Shaping a minibinder against a Lactobacillales replication-associated protein

A histidine sits on a strand at the heart of this site, with aromatic residues and several arginines around it. It belongs to the target, a replication-associated protein ORF2/G2P domain-containing protein from Lactobacillales. All structures and binding changes here are computer predictions, with nothing measured at the bench.

Target sequence, possibly one domain of the protein: MQNQANRYYSGDYQEVAIVPVEEEKQHRKKKTAKQHKTEYLTRPAQQLVNDRNTFRWMRVALQGNFGKGDYFLTLTFKAGELPPPKDIRKAKYFLSDVFLRGCRRKYQKLDQPFKYIWVLEYELDENGDYLKRAHFHIVINSVSGISRDDIEDCWARGRKNARKSLGRVHAKRLIPTEEGLLDLAKYLSKGQRWKKSAKIWNCSNNLERPKKQKRKKIFSFRQMEKMAMSNDLGYDLIASKYPNHHIQEIIFKHNEFKGWHLYIKMWRKSAMVERRNE

Starting binder: MTPEEKKRMAELRAEYNELFAKLMAARAKVGGDGGAYTPEQEAEINELNRKSRAVNEKQEELAA

Modelled complex:
């Protein structure tokens, strides 16, 4: 068994996942054996891994494409417009065909790009009824000439003299920290088991695309164990391997069968960024 | 930003996050009959929305 470092990046943001991978058997030469790792995990653990990987791309896209002054929106449905859980596809239809289309038209009139990432969230009880109403969280870019009110008005349908609101909109202007939008990214990606949906999040096709690189054996299994047991979670050792990055978060997780998994969130240093903080 | 301004921004972020969490909890509630919010629930949601927006506007002003 060996470690593999997977780097996921967009702009100055990166996440590194250092995870064990099994060497495939002789028989894997007959087929691609990516399934081998999946079959090793239990079903609940595999769902957690799959959900984490899906939202990793969303976090990386968010950090690389959005910044100060952009909008974070929450769209909720009023009682008469909330689709029942069995018909959740209608919620996505309202988002795409009413809200996003309305916003897109306004941005197009100003010859400005319209960028977005959205997340659908809801929770059901054992009877399939809502415990938490379906709602959307959306991040969109801001442009001069389109106000907060202009965007909020897009959550409505019908003729202009008989517009019918779909519900409430809460809008926030983004104020990044030194860690960018890490808190928002964590909020949007916190683990929930949503009702089976074909897609939990989506984004516009004009974002700077997140990229993945594989890197060879960064830390041995013995080093990983020592780091996990240390007070600093191996900060100094990680910093020596990534001298051009600020380390924002270090997470170790232990799998009973495969051992330690390491997840690191980082921002690239620059002389200009460091000088600007003076 | 000065150290004082950074501290104030951190306080505003904490205040916004608390208000936003309360707002999301209030909106997540299943309302009264037919799923409509009661007037008391509507008032709570409106007040939380107003307060959250005001804090975010203070953040924008400080970051300017």

The 64-residue binder has two helices joined by a loop, and every residue numbered above 64 is the target's. Helix 1 covers that histidine, His170, the loop reaches Arg133, and helix 2 runs past Arg168, Arg148 and Arg173. Each round mutates the parent sequence, meaning the best design so far.

Round 1. With p.Met24Leu, p.Asn56Ser and p.Ala63Glu, the binder is predicted to bind much more weakly. In the parent sequence, Met24 rests on target Thr74, Asn56 hydrogen-bonds to the Arg173 backbone, and Ala63 lies against Ile175. The variant cannot be placed reliably, so its contacts offer no explanation, and it is dropped.

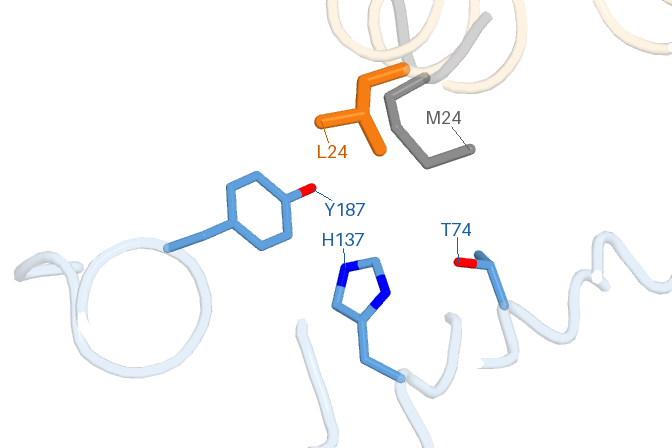
The p.Met24Leu change is overlaid on the earlier pose, with the old side chain gray, the new one orange, and target Thr74, His137 and Tyr187 blue. These views use one predicted model apiece and draw its polar contacts as dashes; some don't hold up in repeat predictions, and the text doesn't count them.

Round 2. Combining p.Tyr16Gln, p.Met24Gln and p.Gly34Met gives far weaker predicted binding. Binder Tyr16 normally hydrogen-bonds to His170 and leans on Lys172, while loop residue Gly34 only grazes Ala79. No trustworthy complex emerges. Putting polar glutamines on helix 1's packing face may be responsible, and the parent sequence stays.

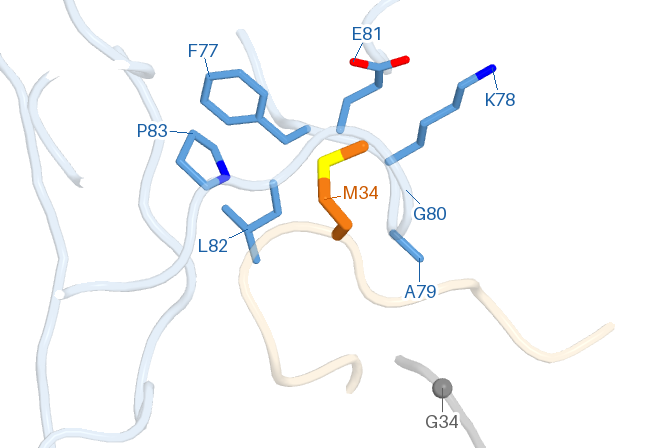
Laid onto the earlier pose, p.Gly34Met appears beside target residues Phe77 through Pro83.

Round 3. The pair p.Phe20Asn and p.Glu60Tyr is predicted to bind much more weakly and is discarded. It removes the ring that meets target Phe72, His170 and Tyr187, along with the acid that bridges Arg148 and Arg173. Either loss could matter, though the variant's position is too uncertain to read.

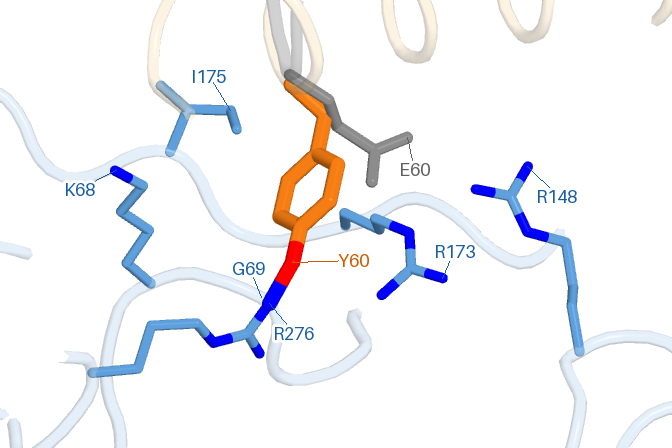
The p.Glu60Tyr site is shown with target residues including Arg148, Arg173 and Ile175.

Round 4. Introducing p.Arg13Lys and p.Ala28Lys weakens predicted binding. Arg13, in helix 1, hydrogen-bonds to the target backbone at Ile175 and Pro176. Lysine loses those bonds, keeps touching Thr177 and pairs with Asp183. In the loop, Lys28 merely brushes Lys132, where alanine packed. The new salt bridge apparently fails to compensate, and neither mutation is kept.

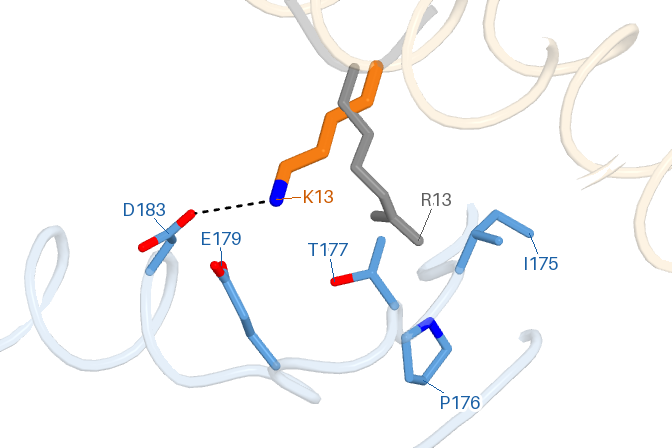
Target Ile175, Pro176, Thr177 and Asp183 surround p.Arg13Lys.

Round 5. With p.Asn49Glu and p.Ala63Ile, both in helix 2, the binder is predicted to bind more tightly. Position 49 trades a hydrogen bond to His170 for a salt bridge with Arg168, and Ile63 packs against both Lys68 and Ile175. Elsewhere, binder Arg27 bonds to the Thr74 backbone and Gln59 reaches Ile175. Charge pairing and added nonpolar surface could each contribute. Both mutations enter the parent sequence.

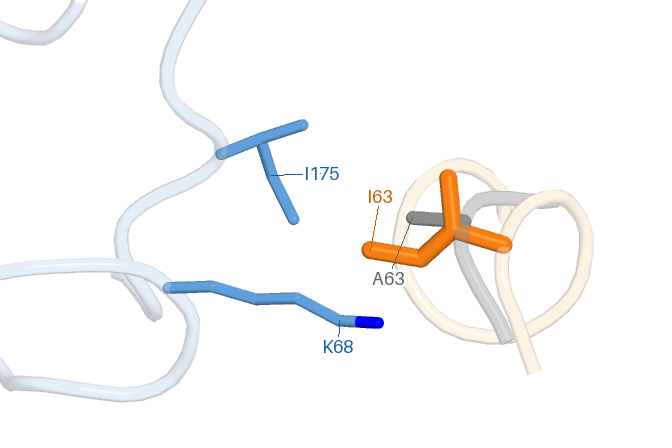
Here p.Ala63Ile is drawn with target Lys68 and Ile175.

Round 6. The set p.Ala28Pro, p.Asn46Asp and p.Glu57Asp tightens predicted binding. Asp46 turns a hydrogen bond with target Arg168 into a salt bridge, and Asp57 pairs with Arg148, where glutamate had no lasting contact. Pro28 stays against Lys132 and may stiffen the loop, although alanine's backbone bond to Arg133 is not seen in this model. Binder Arg27 loses its Thr74 and Arg168 contacts. The acids plausibly suit this arginine-rich surface, and all three mutations carry forward.

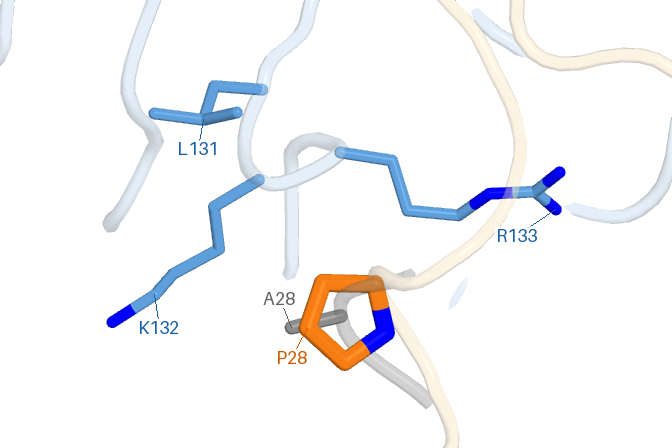
The loop mutation p.Ala28Pro appears with target Leu131, Lys132 and Arg133.

Round 7. A variant carrying p.Asp33Leu, p.Arg53Glu and p.Ile63Tyr is predicted to bind more weakly. Binder Arg53 sits near the like-charged Arg148, but also packs against it and forms a salt bridge with Glu152. Reversing its charge puts an acid beside Glu152, a likely cost. Tyr63 keeps isoleucine's partners, and position 33 loses only a glancing contact with Leu82. The parent sequence is unchanged.

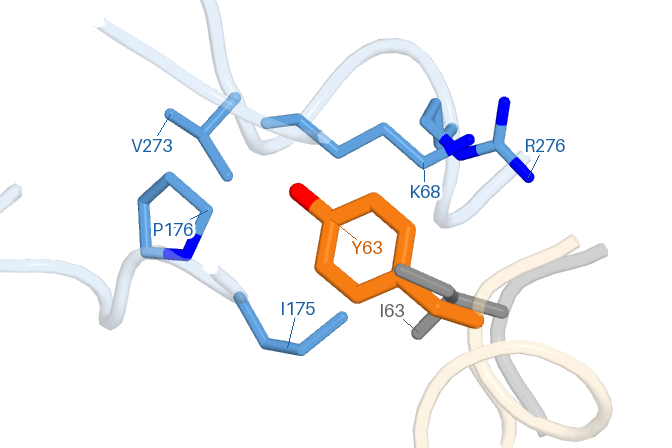
Target Lys68, Ile175 and Pro176 are among the residues around p.Ile63Tyr.

Round 8. After p.Arg27Met, p.Glu49Gln and p.Ser52Ala, the binder is predicted to bind more tightly. Arg27 packed only against Thr76, whereas Met27 also reaches Arg168 and His170, perhaps because a neutral chain sits more comfortably beside an arginine. Gln49 replaces its salt bridge with hydrogen bonds to Arg168 and the Val169 backbone. Position 52 still just skims His170. In the loop, Pro28 gains His135 and Val30 shifts from Arg133 to Leu131. This becomes the parent sequence.

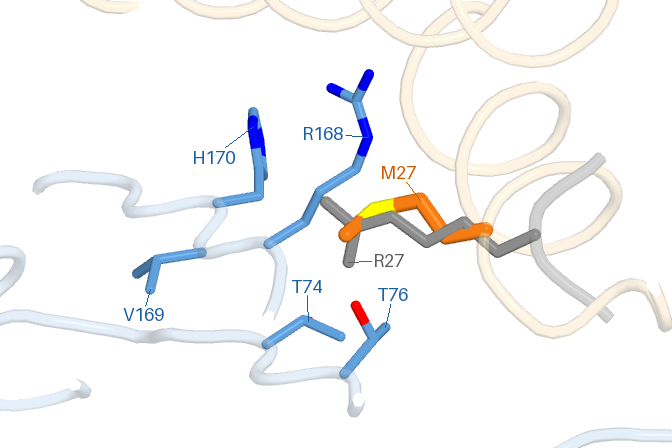
The view of p.Arg27Met includes target Thr74, Thr76, Arg168 and His170.

Round 9. Together, p.Met24Tyr, p.Asn56Glu and p.Asp57Trp make predicted binding far weaker. Tyr24 leaves Thr74 for His135, His137 and Tyr187 and hydrogen-bonds to Glu121. Glu56 gains a salt bridge to Arg148, while Trp57 gives one up. Binder Met9 also loses Ile175, and Arg53 loses its pairing with Asp149. The larger side chains may disturb the overall fit despite their new contacts, and none is retained.

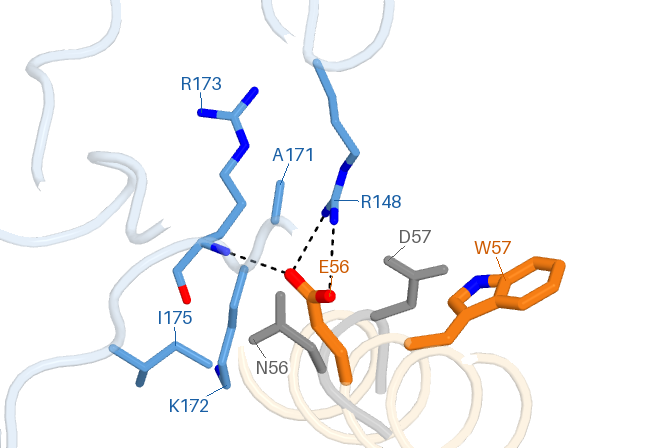
Both p.Asn56Glu and p.Asp57Trp are shown near target Arg148, Lys172 and Arg173.

Round 10. With p.Ile45Asn, p.Asp46Glu and p.Glu60Arg, the design is predicted to bind more weakly and is set aside. Asn45 and Glu46 both still engage target Arg168, although Gln49 loses its bond there. The likelier problem is Arg60, which removes the salt bridges to Arg148 and Arg173 and brings positive charge next to the latter.

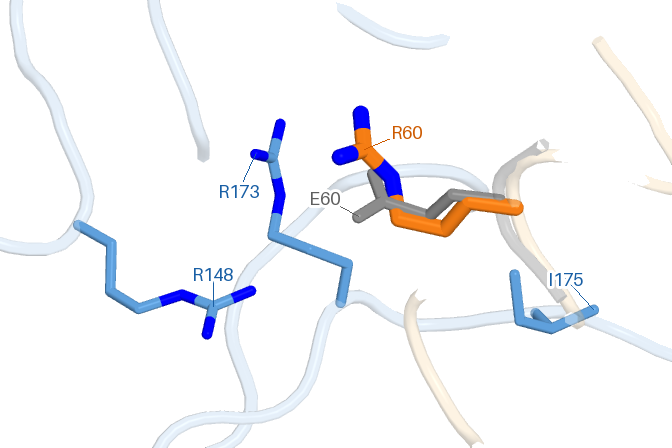
Target Arg148, Arg173 and Ile175 frame p.Glu60Arg.

Round 11. The mutations p.Tyr16Phe, p.Phe20Met and p.Gln49Glu lead to weaker predicted binding. Phe16 lacks the hydroxyl that bonded to His170, and Met20 leaves Phe72, His170 and Tyr187 for Lys172. Glu49 now bonds to His170, while binder Leu23 loses contact with it. Since Glu49 was tolerated earlier, the aromatic changes look more suspect. The parent sequence stands.

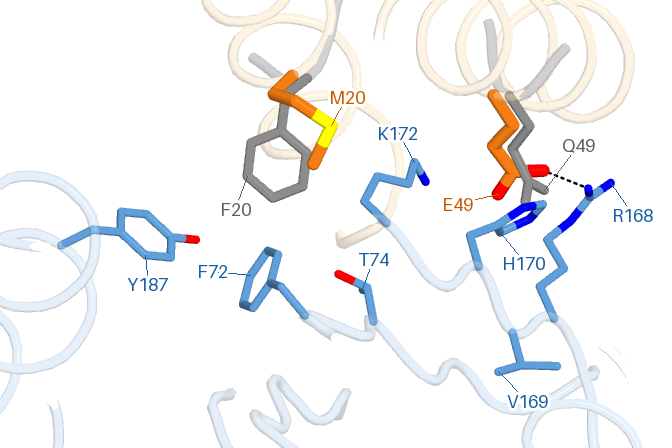
The close-up shows p.Phe20Met and p.Gln49Glu with target Phe72, Arg168, His170 and Tyr187.

Round 12. A binder with p.Leu23Pro, p.Tyr37Phe and p.Ile45Val is predicted to bind much more weakly. Pro23 loses leucine's contact with His170 and, lacking a backbone NH, probably disrupts helix 1. Phe37 hardly reaches Arg133, against which tyrosine packed, while Val45 stays on Arg168. All three are dropped.

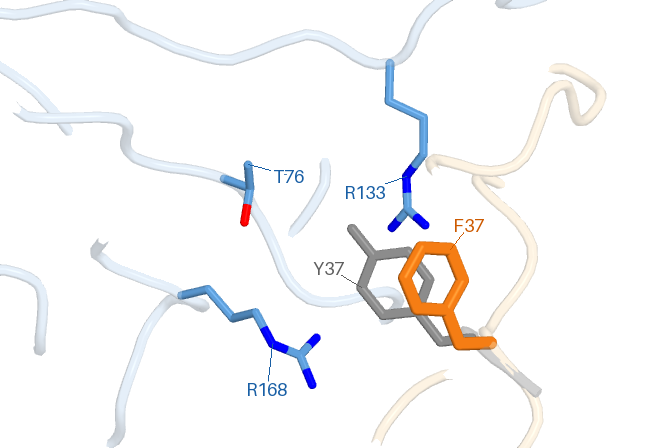
Here p.Tyr37Phe appears alongside target Thr76, Arg133 and Arg168.

Round 13. For p.Gly35Leu, p.Ile45Asp and p.Ala52Met, the prediction is weaker binding. Their own contacts do not explain it: Leu35 keeps the backbone bond to Arg133, Asp45 adds a salt bridge with Arg168, and Met52 packs against His170. However, binder Phe20, Met24 and Met27 lose His170, Thr74 and Thr76 respectively, so Met52 may be crowding helix 1. The variant is not kept.

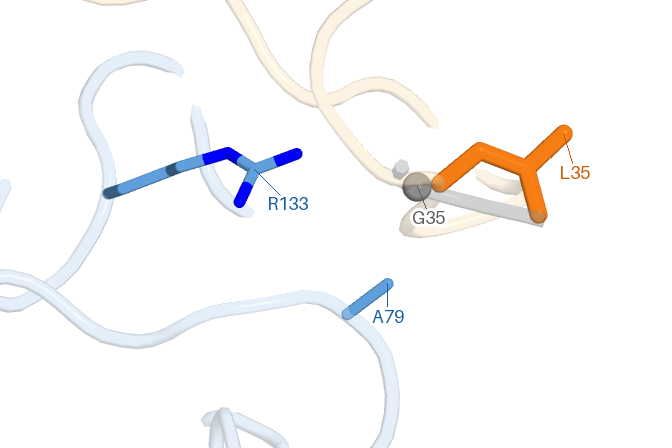
The p.Gly35Leu site is drawn with target Ala79 and Arg133.

Round 14. Pairing p.Asn56Leu with p.Glu60Gln sharply weakens predicted binding. Leucine cannot reproduce Asn56's hydrogen bonds to Arg148 and the Arg173 backbone, and neutral Gln60 loses hold of both arginines. Binder Met9 and Arg13 also part from Ile175, suggesting that this whole end of the interface loosens. The parent sequence remains.

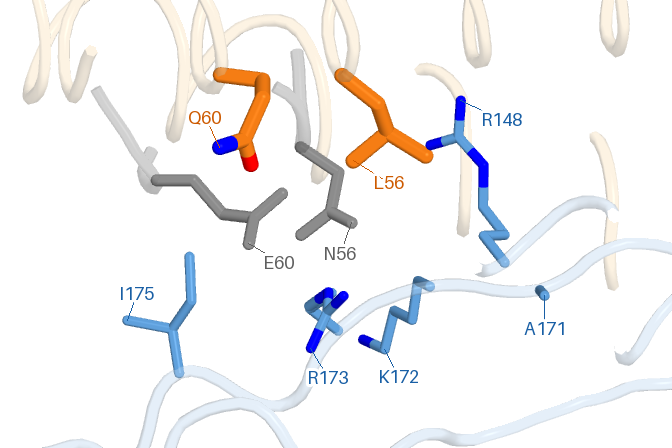
Target Arg148, Lys172 and Arg173 accompany p.Asn56Leu and p.Glu60Gln.

Round 15. With p.Arg13His, p.Gly35Lys and p.Glu42Asp, predicted binding is essentially unchanged. His13 gives up the bond to the Ile175 backbone but packs against Ile175 and Thr177. Lys35 keeps its backbone bond to Arg133, and Asp42 retains the Arg168 salt bridge while adding a backbone hydrogen bond. Val30 loses Leu131. Gains and losses may cancel, and the parent sequence is retained.

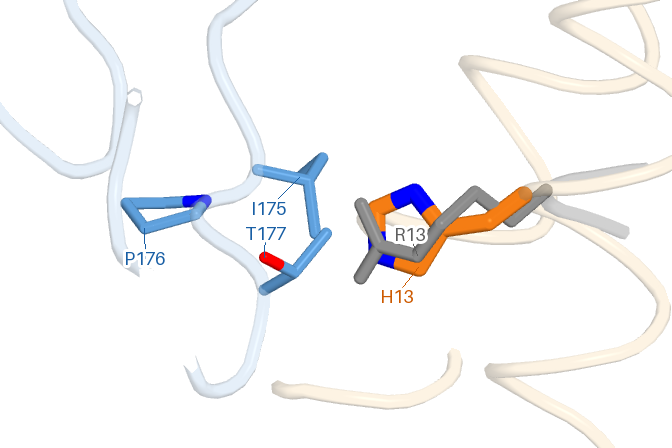
The p.Arg13His change is shown beside target Ile175, Pro176 and Thr177.

The best design comes from round 8 and is predicted to bind much more tightly than the start, with a confidently modelled interface. It carries p.Arg27Met, p.Ala28Pro, p.Asn46Asp, p.Asn49Gln, p.Ser52Ala, p.Glu57Asp and p.Ala63Ile.

Final sequence: MTPEEKKRMAELRAEYNELFAKLMAAMPKVGGDGGAYTPEQEAEIDELQRKARAVNDKQEELIA

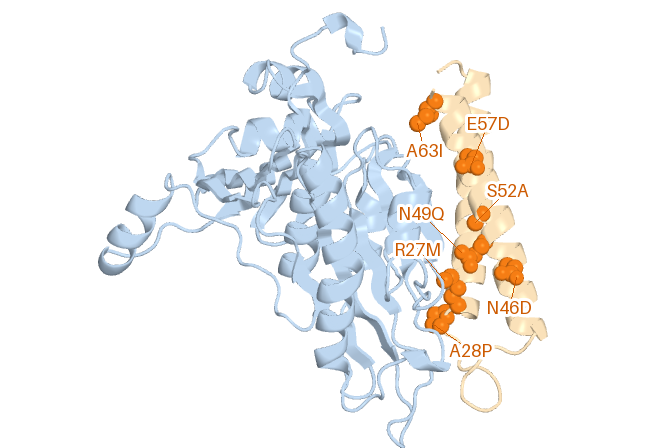
The final complex shows the target in pale blue and the binder in pale orange, with side chains that differ from the start as orange spheres.

What does this target want? Mutations always came in groups, so individual preferences are inferences. On helix 1, the predictions favor aromatic and nonpolar cover around target His170: Tyr16 with its hydroxyl, the Phe20 ring, Leu23, and flexible methionines at 24 and 27. The loop meets the target around Arg133 through backbone bonds and packing from Pro28, Val30 and Tyr37.

On helix 2, they favor acids facing the target's arginines: positions 42 and 46 for Arg168, 57 for Arg148, and 60 for Arg148 and Arg173. The amides Gln49 and Asn56 bond to the target backbone, and Ile63 covers Ile175. Position 53 appears to prefer a positive charge, facing Asp149 and Glu152. The predictions argue against losing the acid at 60 or the asparagine at 56, putting proline within helix 1, or adding bulk at 24, 52 or 57, even where it creates new contacts.